Student: The target is a helix-turn-helix domain-containing protein from Actinomycetes.

Target sequence: MSTVSGTKQLFTVAEVAAMMRVSKMTVYRMVQAGTIDSIRFGRSYRVPQSAVRNYLSATNPGSDYTV

Starting antibody Fv: VH: QVQLVQSGAEVKKPGASVKVSCKASGYDFAIHLTNWVRQAPGQGLEWMGWILALNGKTNYAQKVQGRVTMTADTSTSTAYMDLRSLRSDDTAVYYCARFNLSTGKNAIDVWGQGTTVTVSS VL: DIVMTQTPLSLSVTPGQPASISCKSSQSLLRSDGDTYLYWYLQKPGQPPQLLIYKASNRFSGVPDRFSGSGSGTDFTLKISRVEAEDVGIYYCMQIVSTPYTFGQGTKVEIK

Predicted structure:
Amino acid sequence: MSTVSGTKQLFTVAEVAAMMRVSKMTVYRMVQAGTIDSIRFGRSYRVPQSAVRNYLSATNPGSDYTV
Amino acid sequence: QVQLVQSGAEVKKPGASVKVSCKASGYDFAIHLTNWVRQAPGQGLEWMGWILALNGKTNYAQKVQGRVTMTADTSTSTAYMDLRSLRSDDTAVYYCARFNLSTGKNAIDVWGQGTTVTVSS
Amino acid sequence: DIVMTQTPLSLSVTPGQPASISCKSSQSLLRSDGDTYLYWYLQKPGQPPQLLIYKASNRFSGVPDRFSGSGSGTDFTLKISRVEAEDVGIYYCMQIVSTPYTFGQGTKVEIK
């Protein structure tokens, strides 16, 4: 997880799964359902830093995550 | 259609426990939060906590910490709230509600119909 | 805990007239993502609450455009430009910045 403030970053499904502590399949479910934002890049997805931060903040209250 | 359907009304004596169920349909129950909110007669809304069904993670309001257990069954898309050691001031309507984690929403946007729990001696 | 204070607690409105409800929070509701986590709900008699406004100023799907939310930081307002009979009920503001999530005391709106 990047800690560099103000740096826009895109993550792979595998990276997101590790950060959220869920399976890659769960991340695909979230992407396909629109629960987390993604950018389609060819046959793969990239997930913006803001989407990961949103999920972590909502599921870990009392923490202000920097991604 | 997105829907939360709760179990029926309960009448309990002080010291007893109550378990309220909340069945979700029309959305992926596992990847959103299910919140529990109660409302005593003639009073405002009081948040009790939430559960993430995916991994069972919970967050409880301190006022009910130690007396409440929230669980979820992803195979039946059902959330449960178990409140123990009931007191008369636990008399309330108990609501389950979905916190929509979808990007751009981040809101409690769907509520169950409510379950009336009456605690009287 | 974040305290949410609504004023007035009761409001009696002539049909077709505007109404305004204030909500003040004890701490800023702005989160690091740049969004303000202030929500407005209406609870009609005998019904569960229903979402009107999310993130301070966004109308939820199906909510009439006579409802609008504004404000920032700690001071927020819900406005109803022309009150109708179906708008009767108790209005709550709510914060989702930190747990415990908290509601205002409610504002009862009725038609006179």
């Amino acid at each position: 997880m990047s800690t560099v403030s103000g740096t826009k970053q895109l993550f792979t499904v595998a990276e997101v799964a590790a950060m959220m502590r869920v399976s890659k399949m769960t991340v695909y479910r979230m992407v396909q359902a629109g629960t987390i934002d993604s950018i389609r890049f060819g046959r793969s997805y990239r997930v913006p830093q803001s989407a990961v931060r949103n999920y972590l903040s909502a599921t870990n209250p009392g923490s202000d995550y920097t991604v | 259609q997105v829907q939360l359907v709760q179990s029926g009304a309960e009448v309990k004596k002080p010291g007893a426990s109550v378990k309220v169920s909340c069945k979700a349909s029309g959305y992926d129950f596992a990847i959103h939060l299910t919140n529990w909110v109660r409302q005593a007669p003639g009073q405002g809304l009081e948040w009790m906590g939430w559960i993430l069904a995916l991994n069972g993670k919970t967050n409880y309001a301190q006022k009910v910490q130690g007396r409440v257990t929230m669980t979820a069954d992803t195979s039946t898309s059902t959330a449960y709230m178990d409140l123990r050691s009931l007191r008369s001031d636990d008399t309330a309507v108990y609501y389950c509600a979905r916190f929509n984690l979808s990007t751009g929403k981040n809101a409690i946007d769907v509520w169950g119909q409510g379950t009336t729990v009456t605690v009287s001696s | 805990d974040i305290v949410m204070t609504q004023t007035p607690l009761s409001l009696s409105v002539t049909p077709g007239q505007p109404a305004s409800i204030s909500c003040k929070s004890s701490q800023s509701l702005l989160r690091s993502d740049g969004d303000t986590y202030l929500y407005w709900y209406l609870q009609k008699p005998g019904q569960p609450p229903q979402l009107l406004i999310y993130k301070a100023s966004n109308r939820f799907s199906g909510v009439p455009d006579r409802f609008s939310g504004s404000g920032s930081g700690t001071d927020f307002t819900l406005k109803i430009s022309r009150v109708e009979a179906e708008d009767v009920g108790i209005y709550y503001c709510m914060q989702i910045v930190s747990t415990p999530y908290t509601f205002g005391q409610g504002t009862k709106v009725e038609i006179k």

Tutor: Every structure and outcome here comes from prediction, with no affinity actually measured.

Student: Numbering sequentially along each chain, the first step is VH I31Q and L52T. What happens?

Tutor: Predicted binding is reduced, so the starting design remains the baseline. VH I31 rests against target M30 and T35, and VH L52 against target T59. Polar replacements may weaken that packing, but the variant cannot be placed reliably.

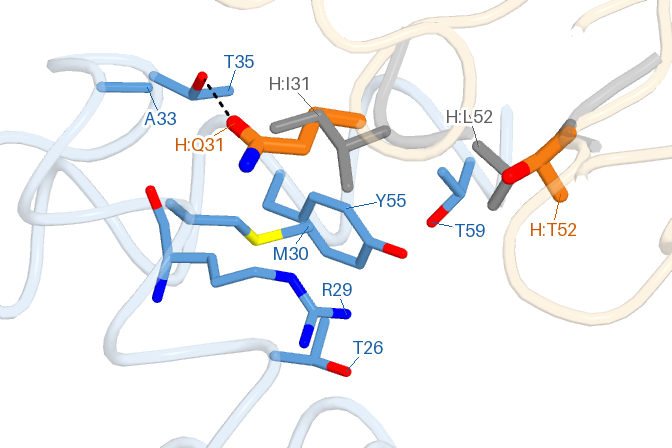
VH I31Q and L52T near target M30, T35 and T59, with old side chains gray, new ones orange and target residues blue. Dashes in these pictures mark polar contacts in a single prediction; the text counts only contacts that most of the models share.

Student: What about VH D28W, A30W and W50N with VL T99L?

Tutor: They come out behind in the prediction. VH D28 loses the charge that pairs with target R29, and VH W50 the ring that covers target T59 and P61. Either loss could matter, though the new contacts are uncertain.

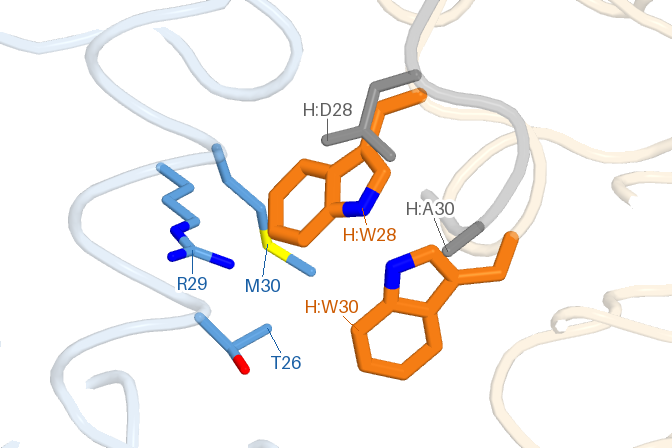
VH D28W and A30W beside target T26, R29 and M30.

Student: And VH A30G and K57I with VL R31H and Y101M?

Tutor: Predicted affinity decreases sharply. VH K57 hydrogen-bonds to target N60 and the backbone of target T59, which an isoleucine side chain cannot do. The other three positions only graze the target, but without a dependable structure I cannot single out one edit.

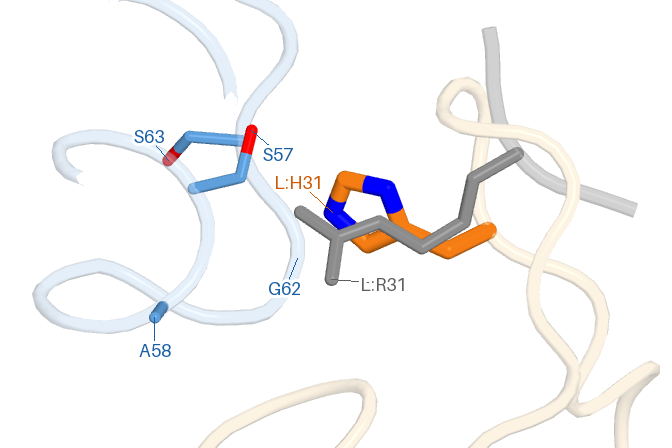
VL R31H near target S57 and A58.

Student: Next is VH L52S, N59G and T103S with VL R31L.

Tutor: This step is predicted to be damaging. The VH edits trim side chains that lie against target T59, P61 and D37, respectively. Lost packing is plausible, although the resulting arrangement is unclear.

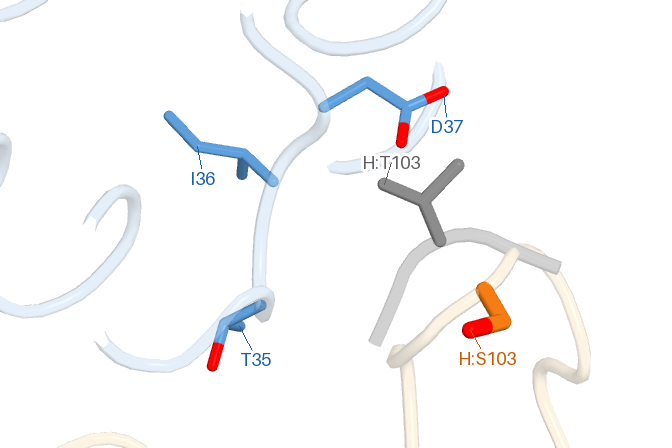
VH T103S overlaid on the earlier pose, by target T35, I36 and D37.

Student: How do VH L33D, L54K and T103R fare?

Tutor: They come out far behind in the prediction, with no trustworthy pose. All three add charge. VH L54 sits against target V22 and T26, a patch that may suit a lysine poorly, and arginine may crowd the spot where VH T103 hydrogen-bonds to the backbone of target T35.

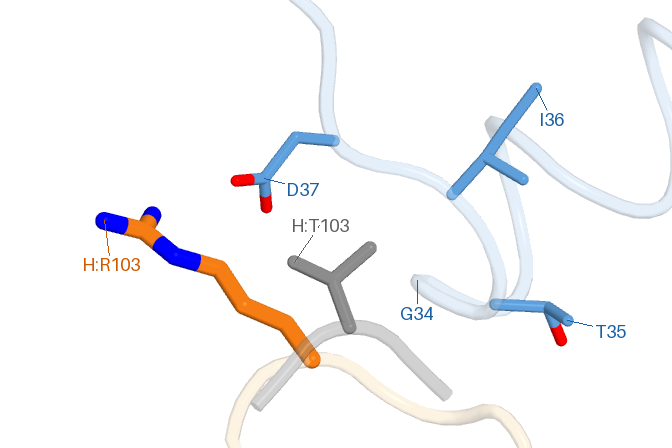
VH T103R overlaid on the earlier pose, by target G34 through D37.

Student: What of VH D28S, L54F, N59D and L101Y?

Tutor: Predicted binding is greatly reduced. Serine cannot keep the salt bridge to target R29, and bulky rings replace the leucines touching target V22 and Y55. Crowding is only a guess, since the model settles on no clear placement.

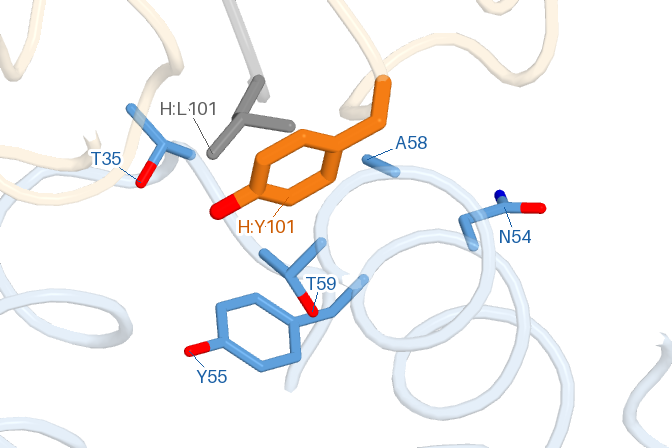
VH L101Y near target T35, N54 and Y55.

Student: Then VH F99R with VL S32D?

Tutor: Predicted affinity increases, and this becomes the baseline. The edited sites do not explain it: VH R99 only brushes target A58, as the phenylalanine does, and VL D32 gives up the serine's hydrogen bond to target D64.

Elsewhere, VH I31 gains a backbone hydrogen bond to target Y55, VH W50 reaches target N60, and VH L101 meets target T35. VH T103 moves its backbone pairing from target T35 to G34 and hydrogen-bonds to target D37. Bonds from VH K57 to target T59 and VH N106 to target N54 disappear. The benefit may lie in this overall resettling.

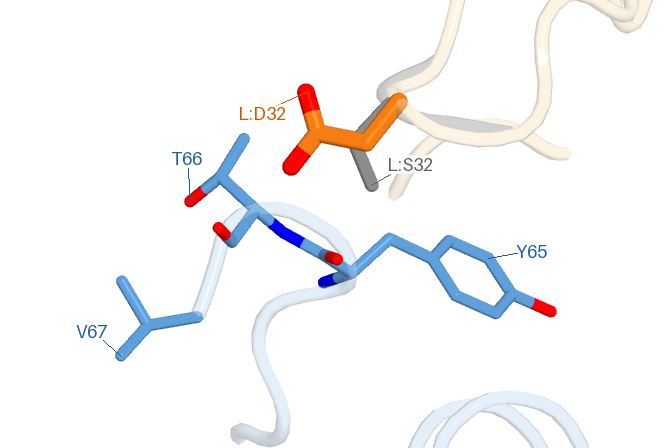
VL S32D with the binders superimposed, near target Y65, T66 and V67.

Student: From there, what do VH D28E and L101S do?

Tutor: They are predicted to be severely damaging. Glutamate keeps the charge facing target R29 but lengthens the reach, while serine removes most of the surface meeting target T35 and Y55. Either could be responsible, and the new geometry is unresolved.

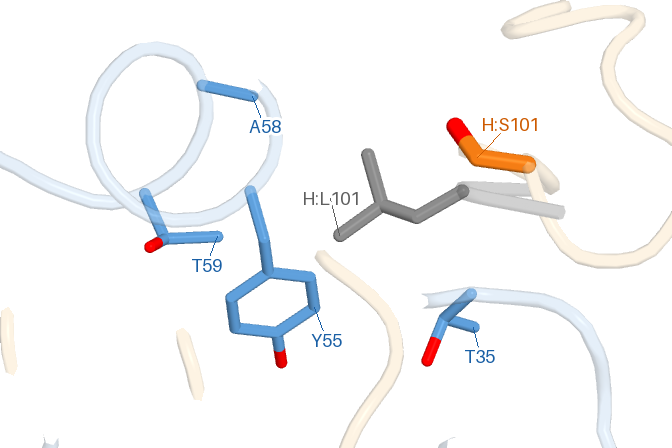
VH L101S overlaid on the earlier pose, near target T35 and Y55.

Student: And VH D28E, W50P, T103K and N106F?

Tutor: Predicted affinity decreases steeply, and no reliable complex emerges. Proline probably cannot replace the broad tryptophan face across target T59, N60 and P61. Lysine might seem a natural partner for target D37, but it is much longer than the threonine already bonded there.

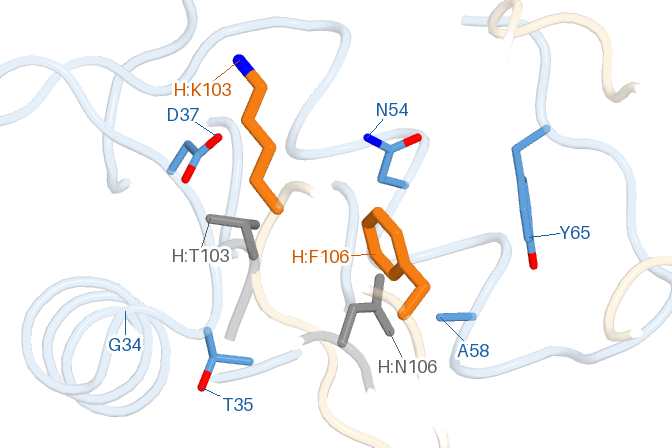
VH T103K and N106F near target G34, D37 and N54.

Student: What about VH T58R and N59D with VL R31K and D32S?

Tutor: That set comes out behind in the prediction. The edited sites change little, with VH D59 still against target P61. However, VH I31 loses its bond to target Y55, VH W50 its contact with target N60, and VH T103 its backbone pairing with target G34. That suggests an indirect effect on the fit.

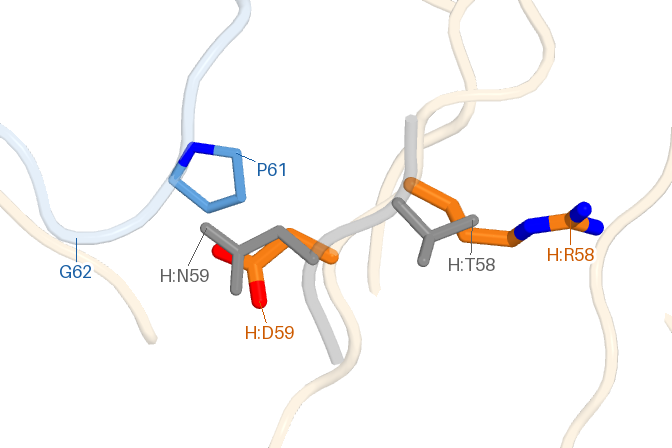
VH N59D and T58R beside target P61 and G62.

Student: Next come VH L33I, T58R and T103K with VL R31Y.

Tutor: Predicted binding is much reduced. The threonine bonded to target G34 and D37 is replaced again, and isoleucine reshapes VH L33 where it leans on target T59. Both may disturb the fit, but the variant's contacts are too uncertain to tell.

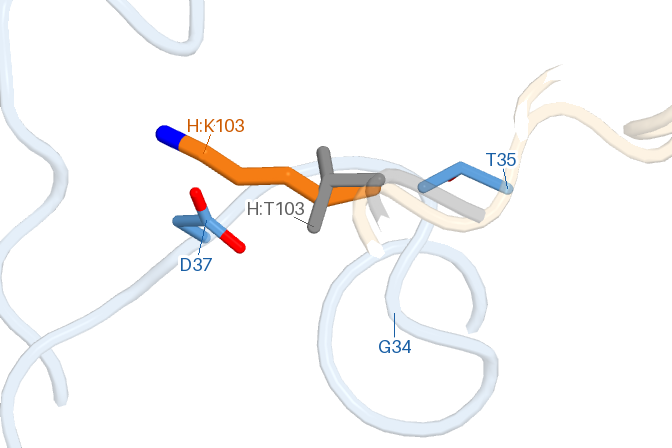
VH T103K overlaid on the earlier pose, by target G34, T35 and D37.

Student: How about VH I31L, K57N and S102T with VL D33N?

Tutor: This step is predicted to be advantageous, and all four edits join the baseline. VH L31 lies against target R29 and M30, giving up the isoleucine's contacts with target T35 and Y55. VH N57 bonds to the backbone of target T59 instead of to target N60. VL N33 nestles against target N54 and hydrogen-bonds to it, whereas aspartate hardly reaches it. An amide can both donate and accept hydrogen bonds, which may help. Together the gains seem to outweigh a looser touch at VH T102 and the loss of VH L101's contact with target Y55.

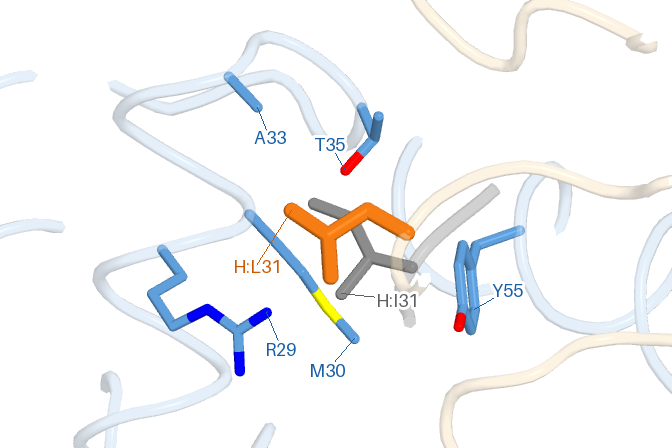
VH I31L among target R29, M30, T35 and Y55.

Student: And VH N57L, L101H and T103I?

Tutor: In the prediction they fall far behind, with no well-defined pose. Nonpolar side chains replace those bonding to target T59 and D37, while a polar ring replaces the leucine on target T35. Any of these could be a mismatch.

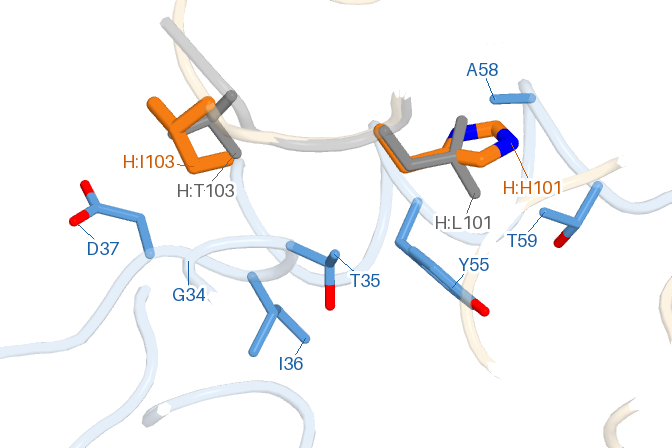
VH T103I and L101H near target T35, D37 and Y55.

Student: What happens with VH T102M and T103L plus VL R31Y?

Tutor: Predicted affinity decreases greatly. VH M102 rests on target G34, and VL Y31 keeps the hydrogen bond to target S57. VH L103 retains the backbone pairing with target G34 and lies against target I36 and D37, but the hydrogen bond to that aspartate is gone. The missing hydroxyl is a likely cause, though it is not isolated.

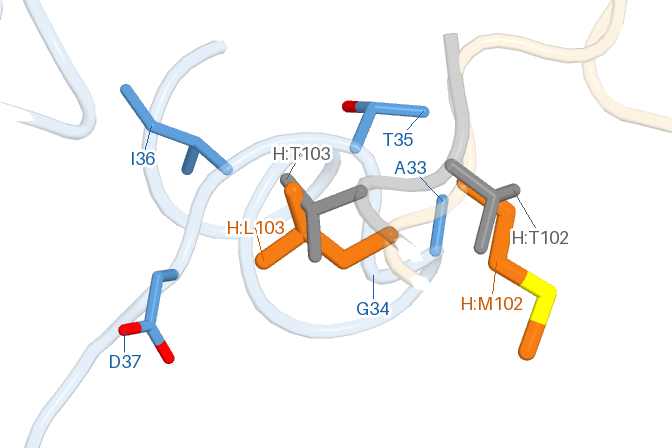
VH T103L and T102M along target A33 through D37.

Student: Then VH A30I and L52N with VL R31H?

Tutor: Predicted binding is improved, giving a new baseline. VH I30 presses against target R29, which alanine only skims, and VH T102 settles onto target G34. VL H31 preserves the bond to target S57. The added packing may offset VH N52's weaker contact with target T59 and VH N57's lost bond to that residue. VL R31H also appears in a damaging set, so a group's outcome need not describe each member.

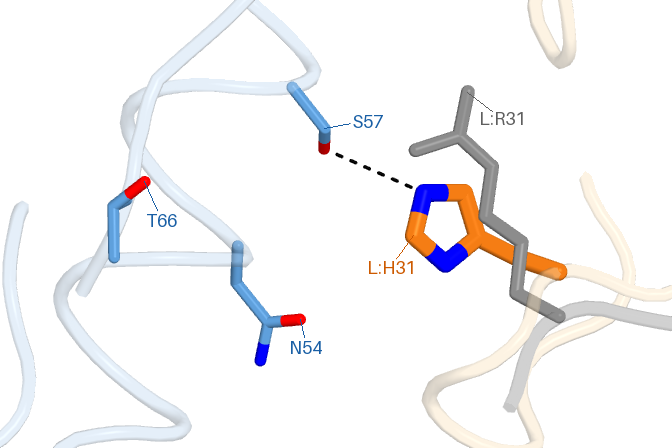
VL R31H near target N54, S57 and T66.

Student: What about VH L33R, L54F and T58R?

Tutor: They are predicted to be very damaging, so the baseline stands. Two long, charged side chains replace residues lightly touching target A58, T59 and P61, and a ring replaces the leucine on target V22. Excess bulk is possible, but there is no firm structure to confirm it.

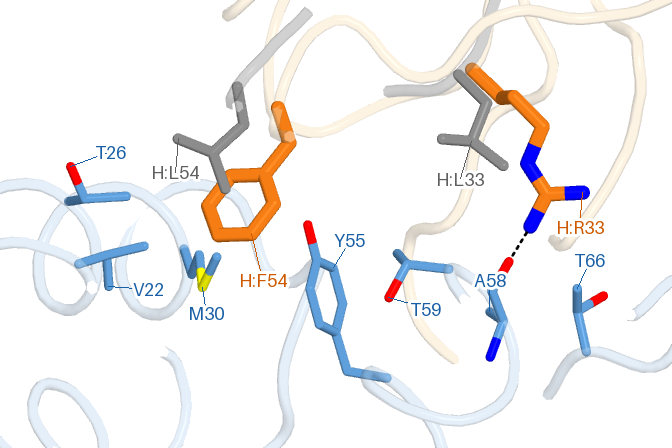
VH L54F and L33R near target V22, T26, A58 and T59.

Student: Which design is best overall?

Tutor: The one carrying VH A30I, I31L, L52N, K57N, F99R and S102T with VL R31H, S32D and D33N. It comes out far ahead of the start in the prediction, with a confidently modelled interface.

Its sequence: VH: QVQLVQSGAEVKKPGASVKVSCKASGYDFILHLTNWVRQAPGQGLEWMGWINALNGNTNYAQKVQGRVTMTADTSTSTAYMDLRSLRSDDTAVYYCARRNLTTGKNAIDVWGQGTTVTVSS VL: DIVMTQTPLSLSVTPGQPASISCKSSQSLLHDNGDTYLYWYLQKPGQPPQLLIYKASNRFSGVPDRFSGSGSGTDFTLKISRVEAEDVGIYYCMQIVSTPYTFGQGTKVEIK

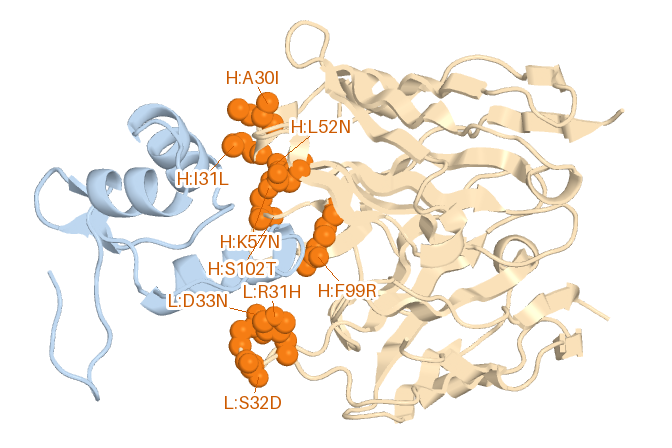
The whole final complex, with the target pale blue, the binder pale orange and side chains that differ from the start as orange spheres.

Student: So what does this target want from a binder?

Tutor: The predictions favor an aspartate at VH 28 pairing with target R29, beside aliphatic side chains at VH 30 and 31 covering target R29 and M30. They favor tryptophan at VH 50 over target T59 and N60, and leucines at VH 54 and 101 against target V22 and T35, respectively. Threonines at VH 102 and 103 suit the loop around target G34, with the second bonding to its backbone and to target D37. A hydrogen-bonding side chain at VL 31 meets target S57, and a neutral amide at VL 33 meets target N54.

Avoid replacing VH D28, W50, L54, L101 or T103, or putting charge at VH 33. Every set that does so is predicted to be damaging, although edits always come in groups, so each individual preference remains an inference.